Nanobody mutations against an N-acetylmuramoyl-L-alanine amidase

A binder at this site has to satisfy acidic side chains, histidines, exposed tryptophans and stretches of loop backbone, all close together. The target is an N-acetylmuramoyl-L-alanine amidase from the Terrabacteria group, a type of enzyme that cleaves bacterial cell wall peptidoglycan. The binder is a 120-residue nanobody. Every structure and binding outcome described here is a computational prediction, not a measurement.

Target sequence: MIQIETKIMTRNDCYKAGRTMTPRGITIHSTAEPGKGARVWYDLWNRPASEQNGREVCVHAFMDDEVVMQYLPWNHRGWHAGGRDNDDHIGIEICEPAGIEYCGEFDLHLYNPARFQPYFDKVYADAVELCVRLIREFPTIEVDEIVSHDEGWRRGTASAHHDPEHWWHHHGRDMNDFRAAVRKALEEGR

Starting nanobody: QVQLQESGGGLVQPGGSLRLSCAASGSIADMQSLGWYRQDPGKGRELVALIVPSGETLYAGSVKGRFTISRDNAKNTVYLEMSSLKPEDTAVYYCNAAKRVFMREWEKFWGQGTQVTVSS

A model of the two together, with the target as the first chain:
Amino acid sequence: MIQIETKIMTRNDCYKAGRTMTPRGITIHSTAEPGKGARVWYDLWNRPASEQNGREVCVHAFMDDEVVMQYLPWNHRGWHAGGRDNDDHIGIEICEPAGIEYCGEFDLHLYNPARFQPYFDKVYADAVELCVRLIREFPTIEVDEIVSHDEGWRRGTASAHHDPEHWWHHHGRDMNDFRAAVRKALEEGR
Amino acid sequence: QVQLQESGGGLVQPGGSLRLSCAASGSIADMQSLGWYRQDPGKGRELVALIVPSGETLYAGSVKGRFTISRDNAKNTVYLEMSSLKPEDTAVYYCNAAKRVFMREWEKFWGQGTQVTVSS
């Protein structure tokens, strides 16, 4: 059973804007910051844009293999997709384990999935559980609207990013598998 | 902004050796990747060699065993030691440095290139 801790980023400009939404989907991101766990993002992002080089960013939750940190009310409009998916998607950032080496935006240096398989298995399962819990709280969320950032881009509703598939595919999982796992868990009363 | 300047190119006979140098105008210690690319006219740049902060290196298959990339952070310089050169290695060679600014946002820096010509 996942642990959800709530610590709202009240200094963040997205929170201060205070726009609400009806959640209709979930966008799955990954941080591209290996070794930064879910808890460290509070101090990094709980600031106005003027204190973070003009960056306007806010996501509903970060999660790692230990905890889900909720940083924005689920029914607030976030600033995570870089496009129309902000209007009705809850944004979830999957934290990346220490040891992943990047050599470009989505380019991994000599990625060895065996090193990260236990971490991947845990965050994948916990992300499925989180999505199930969010759908039960917000029945307006459709499983077919659980997308990656990359899928949002390909359909024209998010910015041009390729996460989390750029590292997840090395583990033999894609977003079709993820949605199927959510659907199965919902059917089993989970 | 970091500026990169390549040197050490030139004309060499097949089987010969060259050492390319890439001098940076600022620190390379915080770069997440340092590399050499090469380009034939009318084609895109292709990776030749890459080194990351862990010290691990990656080479194109066509140069593996013949080329060695290295870095000297104190001199802000990246090197490419090229041996057993072949006519196929003829190209303009570019130095590249890149670093993460914020999450998925990266800055990339390129040199102006140095010509390597391998011919008899």

Numbering runs sequentially along each chain, with no antibody scheme. In the starting model, the binder's CDR3 reaches the target's Trp41, Trp45 and Arg55 and a pocket containing Glu93 and Asp163, while CDR1 and CDR2 meet the target loop from Glu101 to Leu110. Each design mutates the incumbent, the best binder so far, and is compared with it.

The first design is Arg104Lys in CDR3. The arginine forms salt bridges with the target's Glu93 and Asp163, hydrogen bonds to His161 and the Ser30 backbone, and lies against Phe106. Predicted binding is stronger, and this design becomes the incumbent. Lysine keeps these interactions except the hydrogen bond to His161, and CDR2 contacts shift a little. A compact ammonium group may fit the acidic pocket more easily than a broad guanidinium.

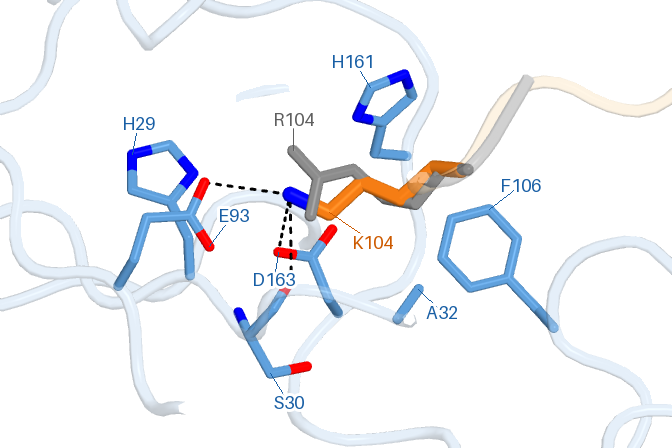
Arg104Lys, with the old side chain in gray, the new one in orange, and target residues including Ser30, Glu93, His161 and Asp163 in blue. The close-ups each come from a single predicted structure, whose polar contacts are dashed; some don't hold up in repeat predictions, and the text doesn't count them.

Met103Ile alters the neighboring residue, which rests against the target's Thr31, Glu33, Trp41 and Trp45 and makes a backbone hydrogen bond to Glu33. Predicted binding is about the same, so the incumbent stays. Isoleucine keeps the threonine and tryptophan contacts but loses Glu33. The binder's Trp106 gains a backbone hydrogen bond to the target's Glu105, and CDR2 contacts rearrange. The gains and losses appear to cancel.

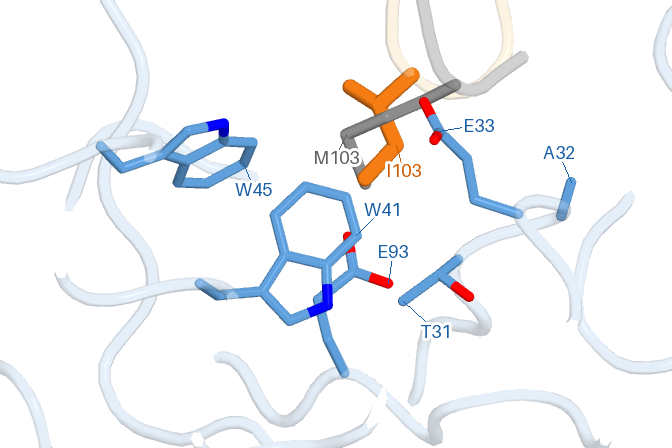
Met103Ile with the target's Thr31, Glu33, Trp41 and Trp45.

In CDR2, Ser54Thr adds a methyl group to a residue that hydrogen bonds to the target's Glu101 through both side chain and backbone. The result is a large predicted loss, and serine is kept. The variant cannot be placed reliably on the target, so there are no new contacts to read. Branching may disturb the loop geometry that presents these bonds.

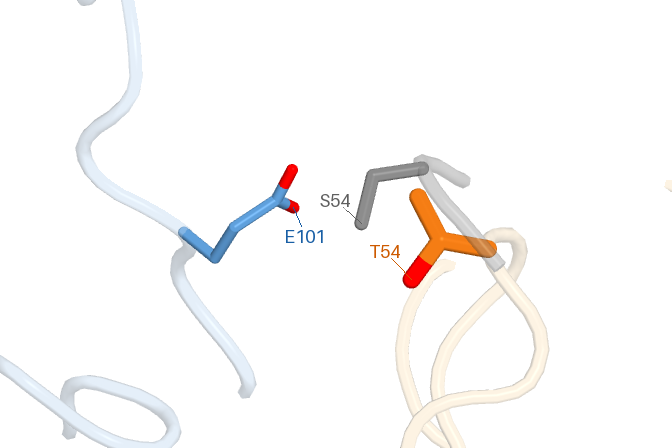
Ser54Thr beside the target's Glu101.

Leu50Phe replaces a CDR2 leucine that touches the target's Cys103 and His109. This is expected to reduce affinity sharply and is not carried forward. No trustworthy binding arrangement emerges. A rigid aromatic ring may be too bulky for the space beside Cys103.

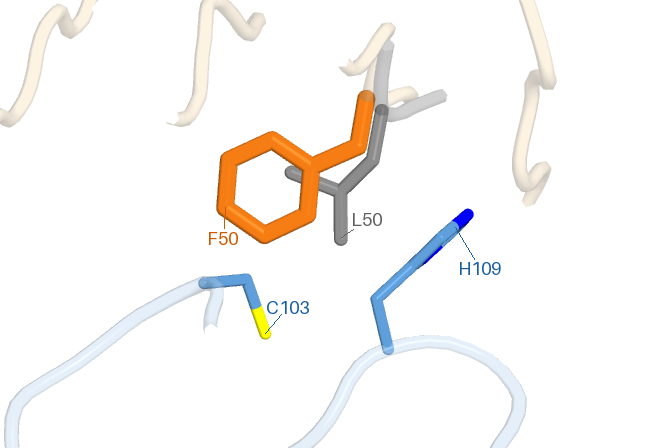
Leu50Phe with the target's Cys103 and His109.

Leu58Val shortens a CDR2 side chain lying against the target's His109 and Leu110. The modelled interface is essentially unchanged, and leucine stays. Valine reaches both residues too, which suggests that a smaller aliphatic group is enough here.

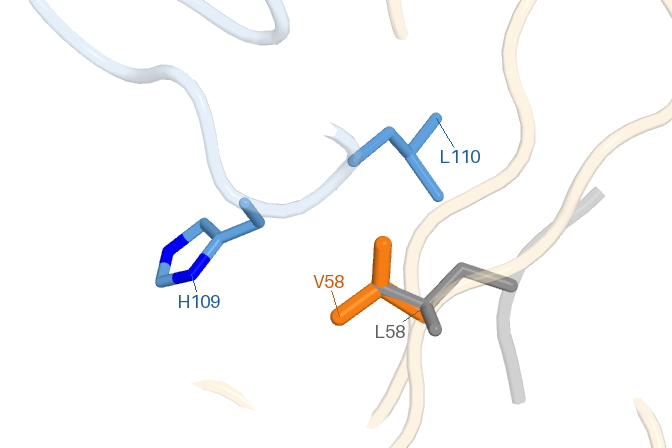
Leu58Val next to the target's His109 and Leu110.

Glu56Arg reverses the charge of a CDR2 residue that sits close to the target's Glu101, also negative. The modelled interface improves, making Arg104Lys + Glu56Arg the incumbent. Arginine forms a salt bridge with Glu101, hydrogen bonds to the backbone of the target's Leu110 and leans against that residue. Turning repulsion into attraction is the likely source of the gain.

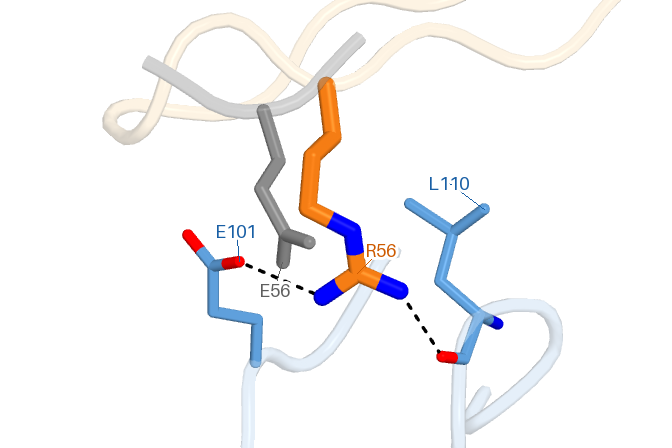
Glu56Arg with the target's Glu101 and Leu110.

Arg56Phe puts an aromatic ring in place of that arginine, the partner of the target's Glu101 and Leu110. Predicted binding is far weaker, and arginine remains. The model no longer settles on a dependable complex. Phenylalanine can supply neither the salt bridge nor the side-chain hydrogen bond, and a nonpolar ring probably makes a poor neighbor for the carboxylate.

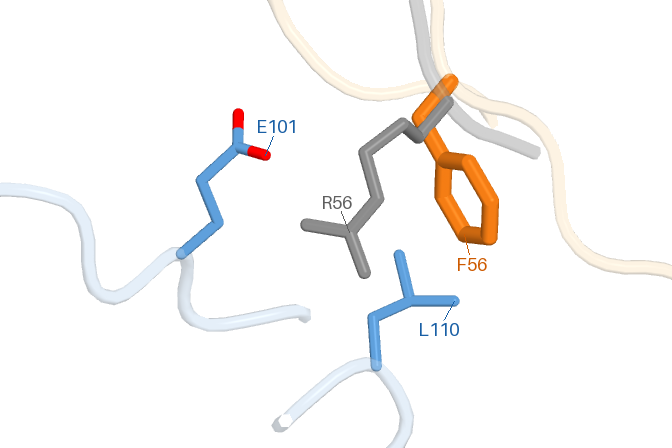
Arg56Phe, laid onto the earlier design's pose, with the target's Glu101 and Leu110.

Thr57Arg changes the next CDR2 residue, which only grazes the target's Leu110. The mutation is expected to hurt and is dropped. The new arginine finds no lasting partner on the target, so it offers nothing to the interface, but the contacts do not explain the loss itself.

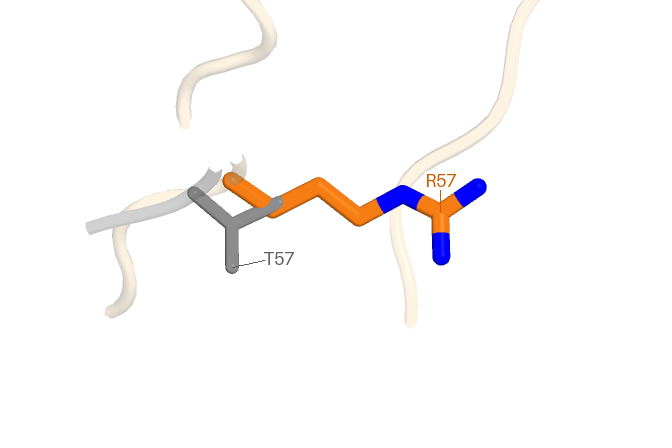
Thr57Arg, with no target residue near enough to be drawn.

With Arg56Val, a short branched side chain replaces the arginine that engages the target's Glu101 and Leu110. The modelled interface deteriorates badly, and the incumbent stands. Valine instead touches the target's His109 and makes a backbone hydrogen bond to it, leaving Glu101 without this salt bridge. Together with the glutamate and phenylalanine results, this suggests that the position favors a long polar side chain, preferably a positive one.

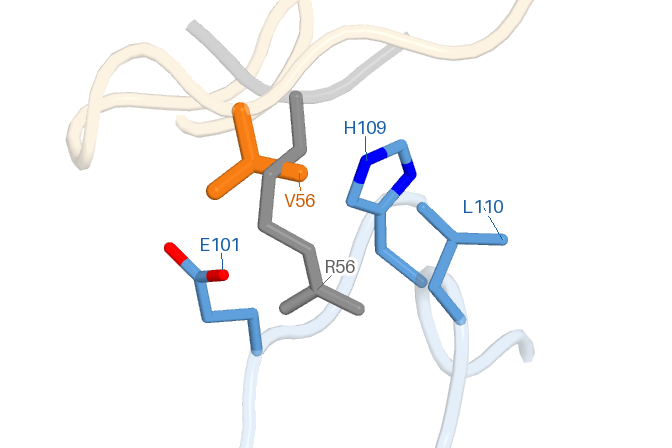
Arg56Val among the target's Glu101, His109 and Leu110.

Leu50Ile swaps in an isomer for the leucine that, in the incumbent, contacts the target's Cys103. There is no appreciable predicted change, and leucine is retained. Isoleucine makes the same contact. Set beside phenylalanine, it suggests that size matters more here than the position of the branch.

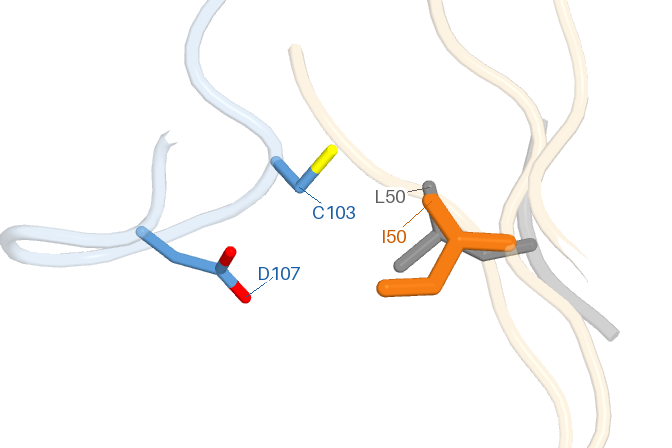
Leu50Ile near the target's Cys103 and Asp107.

Val101Thr introduces a hydroxyl at a CDR3 position that just brushes the target's Arg55. Predicted binding holds level, so valine stays. Threonine is equally peripheral, and some CDR2 contacts move around the target's His109 and Leu110. Polarity seems to matter little at this position when shape is preserved.

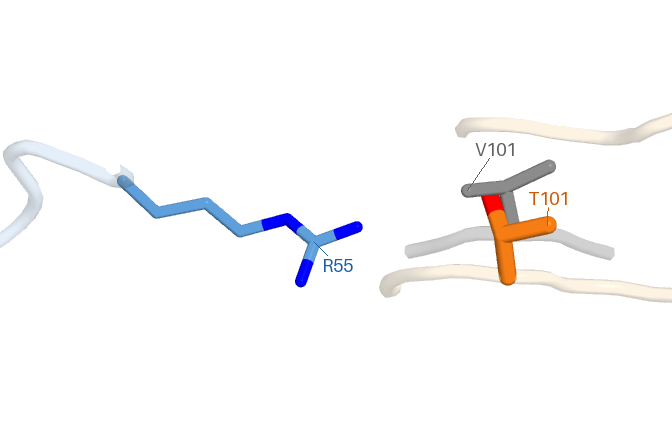
Val101Thr beside the target's Arg55.

Phe102Gly removes a CDR3 ring that lies against the target's Trp45, Arg55 and Val57. This is expected to reduce affinity, and the ring is kept. Glycine retains only a faint contact with Arg55, and the backbone hydrogen bonds from the binder's Ser54 and Met103 also disappear. The ring probably both covers target surface and steadies the binder's placement.

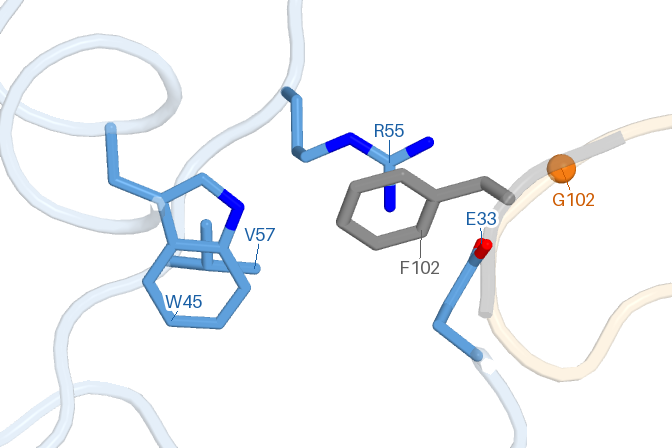
Phe102Gly with the target's Glu33, Trp45, Arg55 and Val57.

Val52Leu lengthens a CDR2 residue in contact with the target's Cys103 and Leu110. Predicted binding is weaker, so the incumbent is unchanged. Leucine touches the target's Glu101 and Cys103 but gives up Leu110, and the binder's Ser54 loses its backbone hydrogen bond to Glu101. The extra bulk may nudge CDR2 out of alignment.

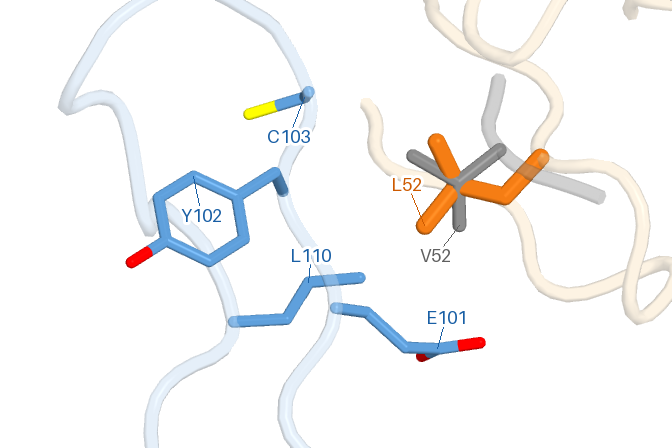
Val52Leu with the target's Glu101, Tyr102, Cys103 and Leu110.

Thr57Gly strips the side chain from the threonine at the fringe of the target's Leu110. The effect is predicted to be neutral, and threonine stays. Glycine makes only marginal contact with the target's His109 and Leu110. The binder's Arg56 gains hydrogen bonds to His109, while its Ser33 loses one to the target's Cys103. The threonine side chain appears dispensable, although arginine in its place was unfavorable.

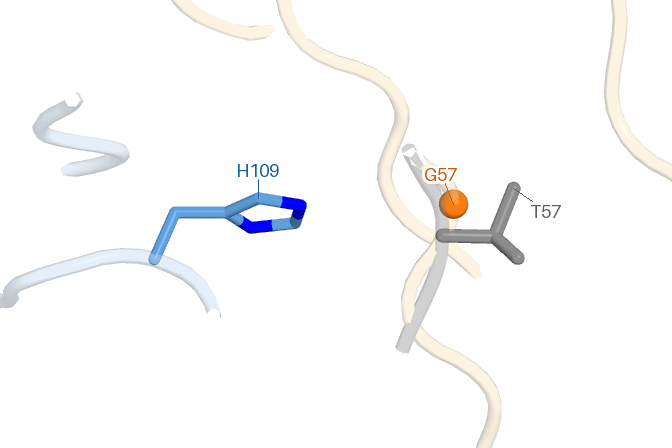
Thr57Gly near the target's His109.

In CDR1, Ser33Gly removes a side chain that touches the target's Cys103 and hydrogen bonds to its backbone. A predicted loss follows, and serine is retained. Glycine scarcely reaches Cys103, the binder's Ser54 loses its backbone bond to the target's Glu101, and the binder's Arg100 no longer rests against the target's Glu33. Since Thr57Gly lost the Ser33 hydrogen bond without net cost, the missing packing and wider loosening probably matter as well.

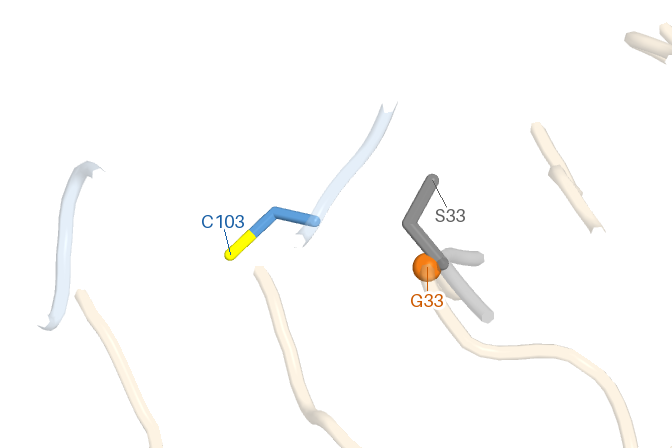
Ser33Gly beside the target's Cys103.

Met103Ile is now tested with Arg56 present. The methionine still contacts the target's Thr31, Glu33, Trp41 and Trp45, with a backbone hydrogen bond to Glu33. This time the mutation is expected to enhance affinity, and it joins the incumbent. As before, isoleucine keeps Thr31 and the tryptophans, loses Glu33, and comes with a backbone hydrogen bond from the binder's Trp106 to the target's Glu105. The binder's Phe102 loses touch with Trp45, but CDR2 keeps its contacts. Arg56 may hold that loop in place and let a stiffer hydrophobic side chain pay off, though the contacts do not settle this.

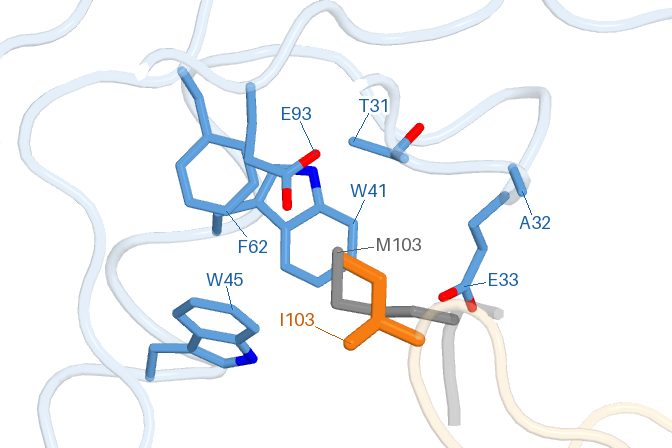
Met103Ile with target residues including Thr31, Glu33, Trp41, Trp45 and Phe62.

Ile103Asp places a carboxylate where isoleucine meets the target's Thr31, Trp41 and Trp45. The predicted loss is large, and isoleucine stays. Aspartate forms a salt bridge with the target's Arg55 but abandons the tryptophan surface. The binder's Phe102 also loses the target's Val57, and its Lys104 no longer lies against Asp163. The new ion pair probably cannot repay the hydrophobic contact that methionine and isoleucine both provide.

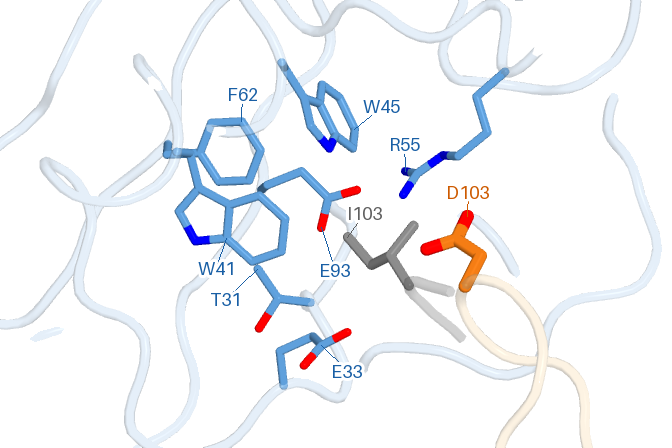
Ile103Asp with target residues including Thr31, Trp41, Trp45 and Arg55.

The best design overall is Glu56Arg + Met103Ile + Arg104Lys. Its interface is modelled with confidence, and its predicted binding is far stronger than that of the starting nanobody.

Final nanobody: QVQLQESGGGLVQPGGSLRLSCAASGSIADMQSLGWYRQDPGKGRELVALIVPSGRTLYAGSVKGRFTISRDNAKNTVYLEMSSLKPEDTAVYYCNAAKRVFIKEWEKFWGQGTQVTVSS

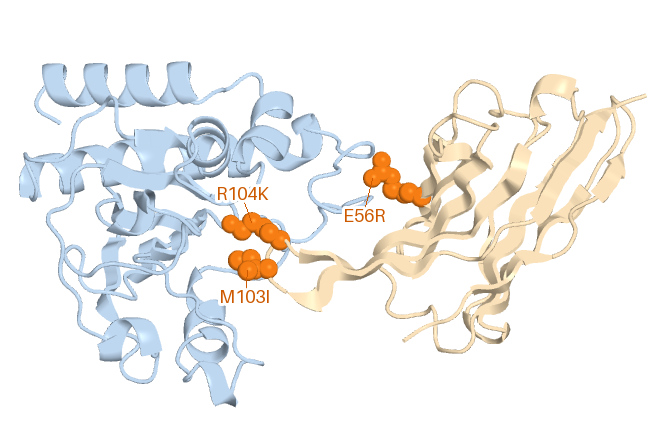
The final complex, with the target in pale blue, the binder in pale orange and the side chains that differ from the start as orange spheres.

In CDR3, the predictions favor a positive charge at binder position 104, lysine over arginine, for the target's Glu93 and Asp163. They favor a hydrophobic side chain at 103 against the target's Trp41 and Trp45, with isoleucine ahead of methionine once Arg56 is present, and phenylalanine at 102 against the target's Arg55 and Val57. The binder's Arg100, Glu105 and Trp106 also contact the target but were never varied.

Along the target's Glu101 to Leu110 loop, the predictions favor arginine at binder position 56 to pair with Glu101, serines at 33 and 54 for hydrogen bonding, valine at 52, and leucine or isoleucine at 50. Positions 57, 58 and 101 tolerate the smaller or similarly shaped replacements tried. The changes predicted to hurt, and so to avoid, are added bulk at 50, 52 or 54, an acidic or nonpolar side chain at 56, arginine at 57, glycine at 33 or 102, and a carboxylate at 103, even one that finds a salt bridge.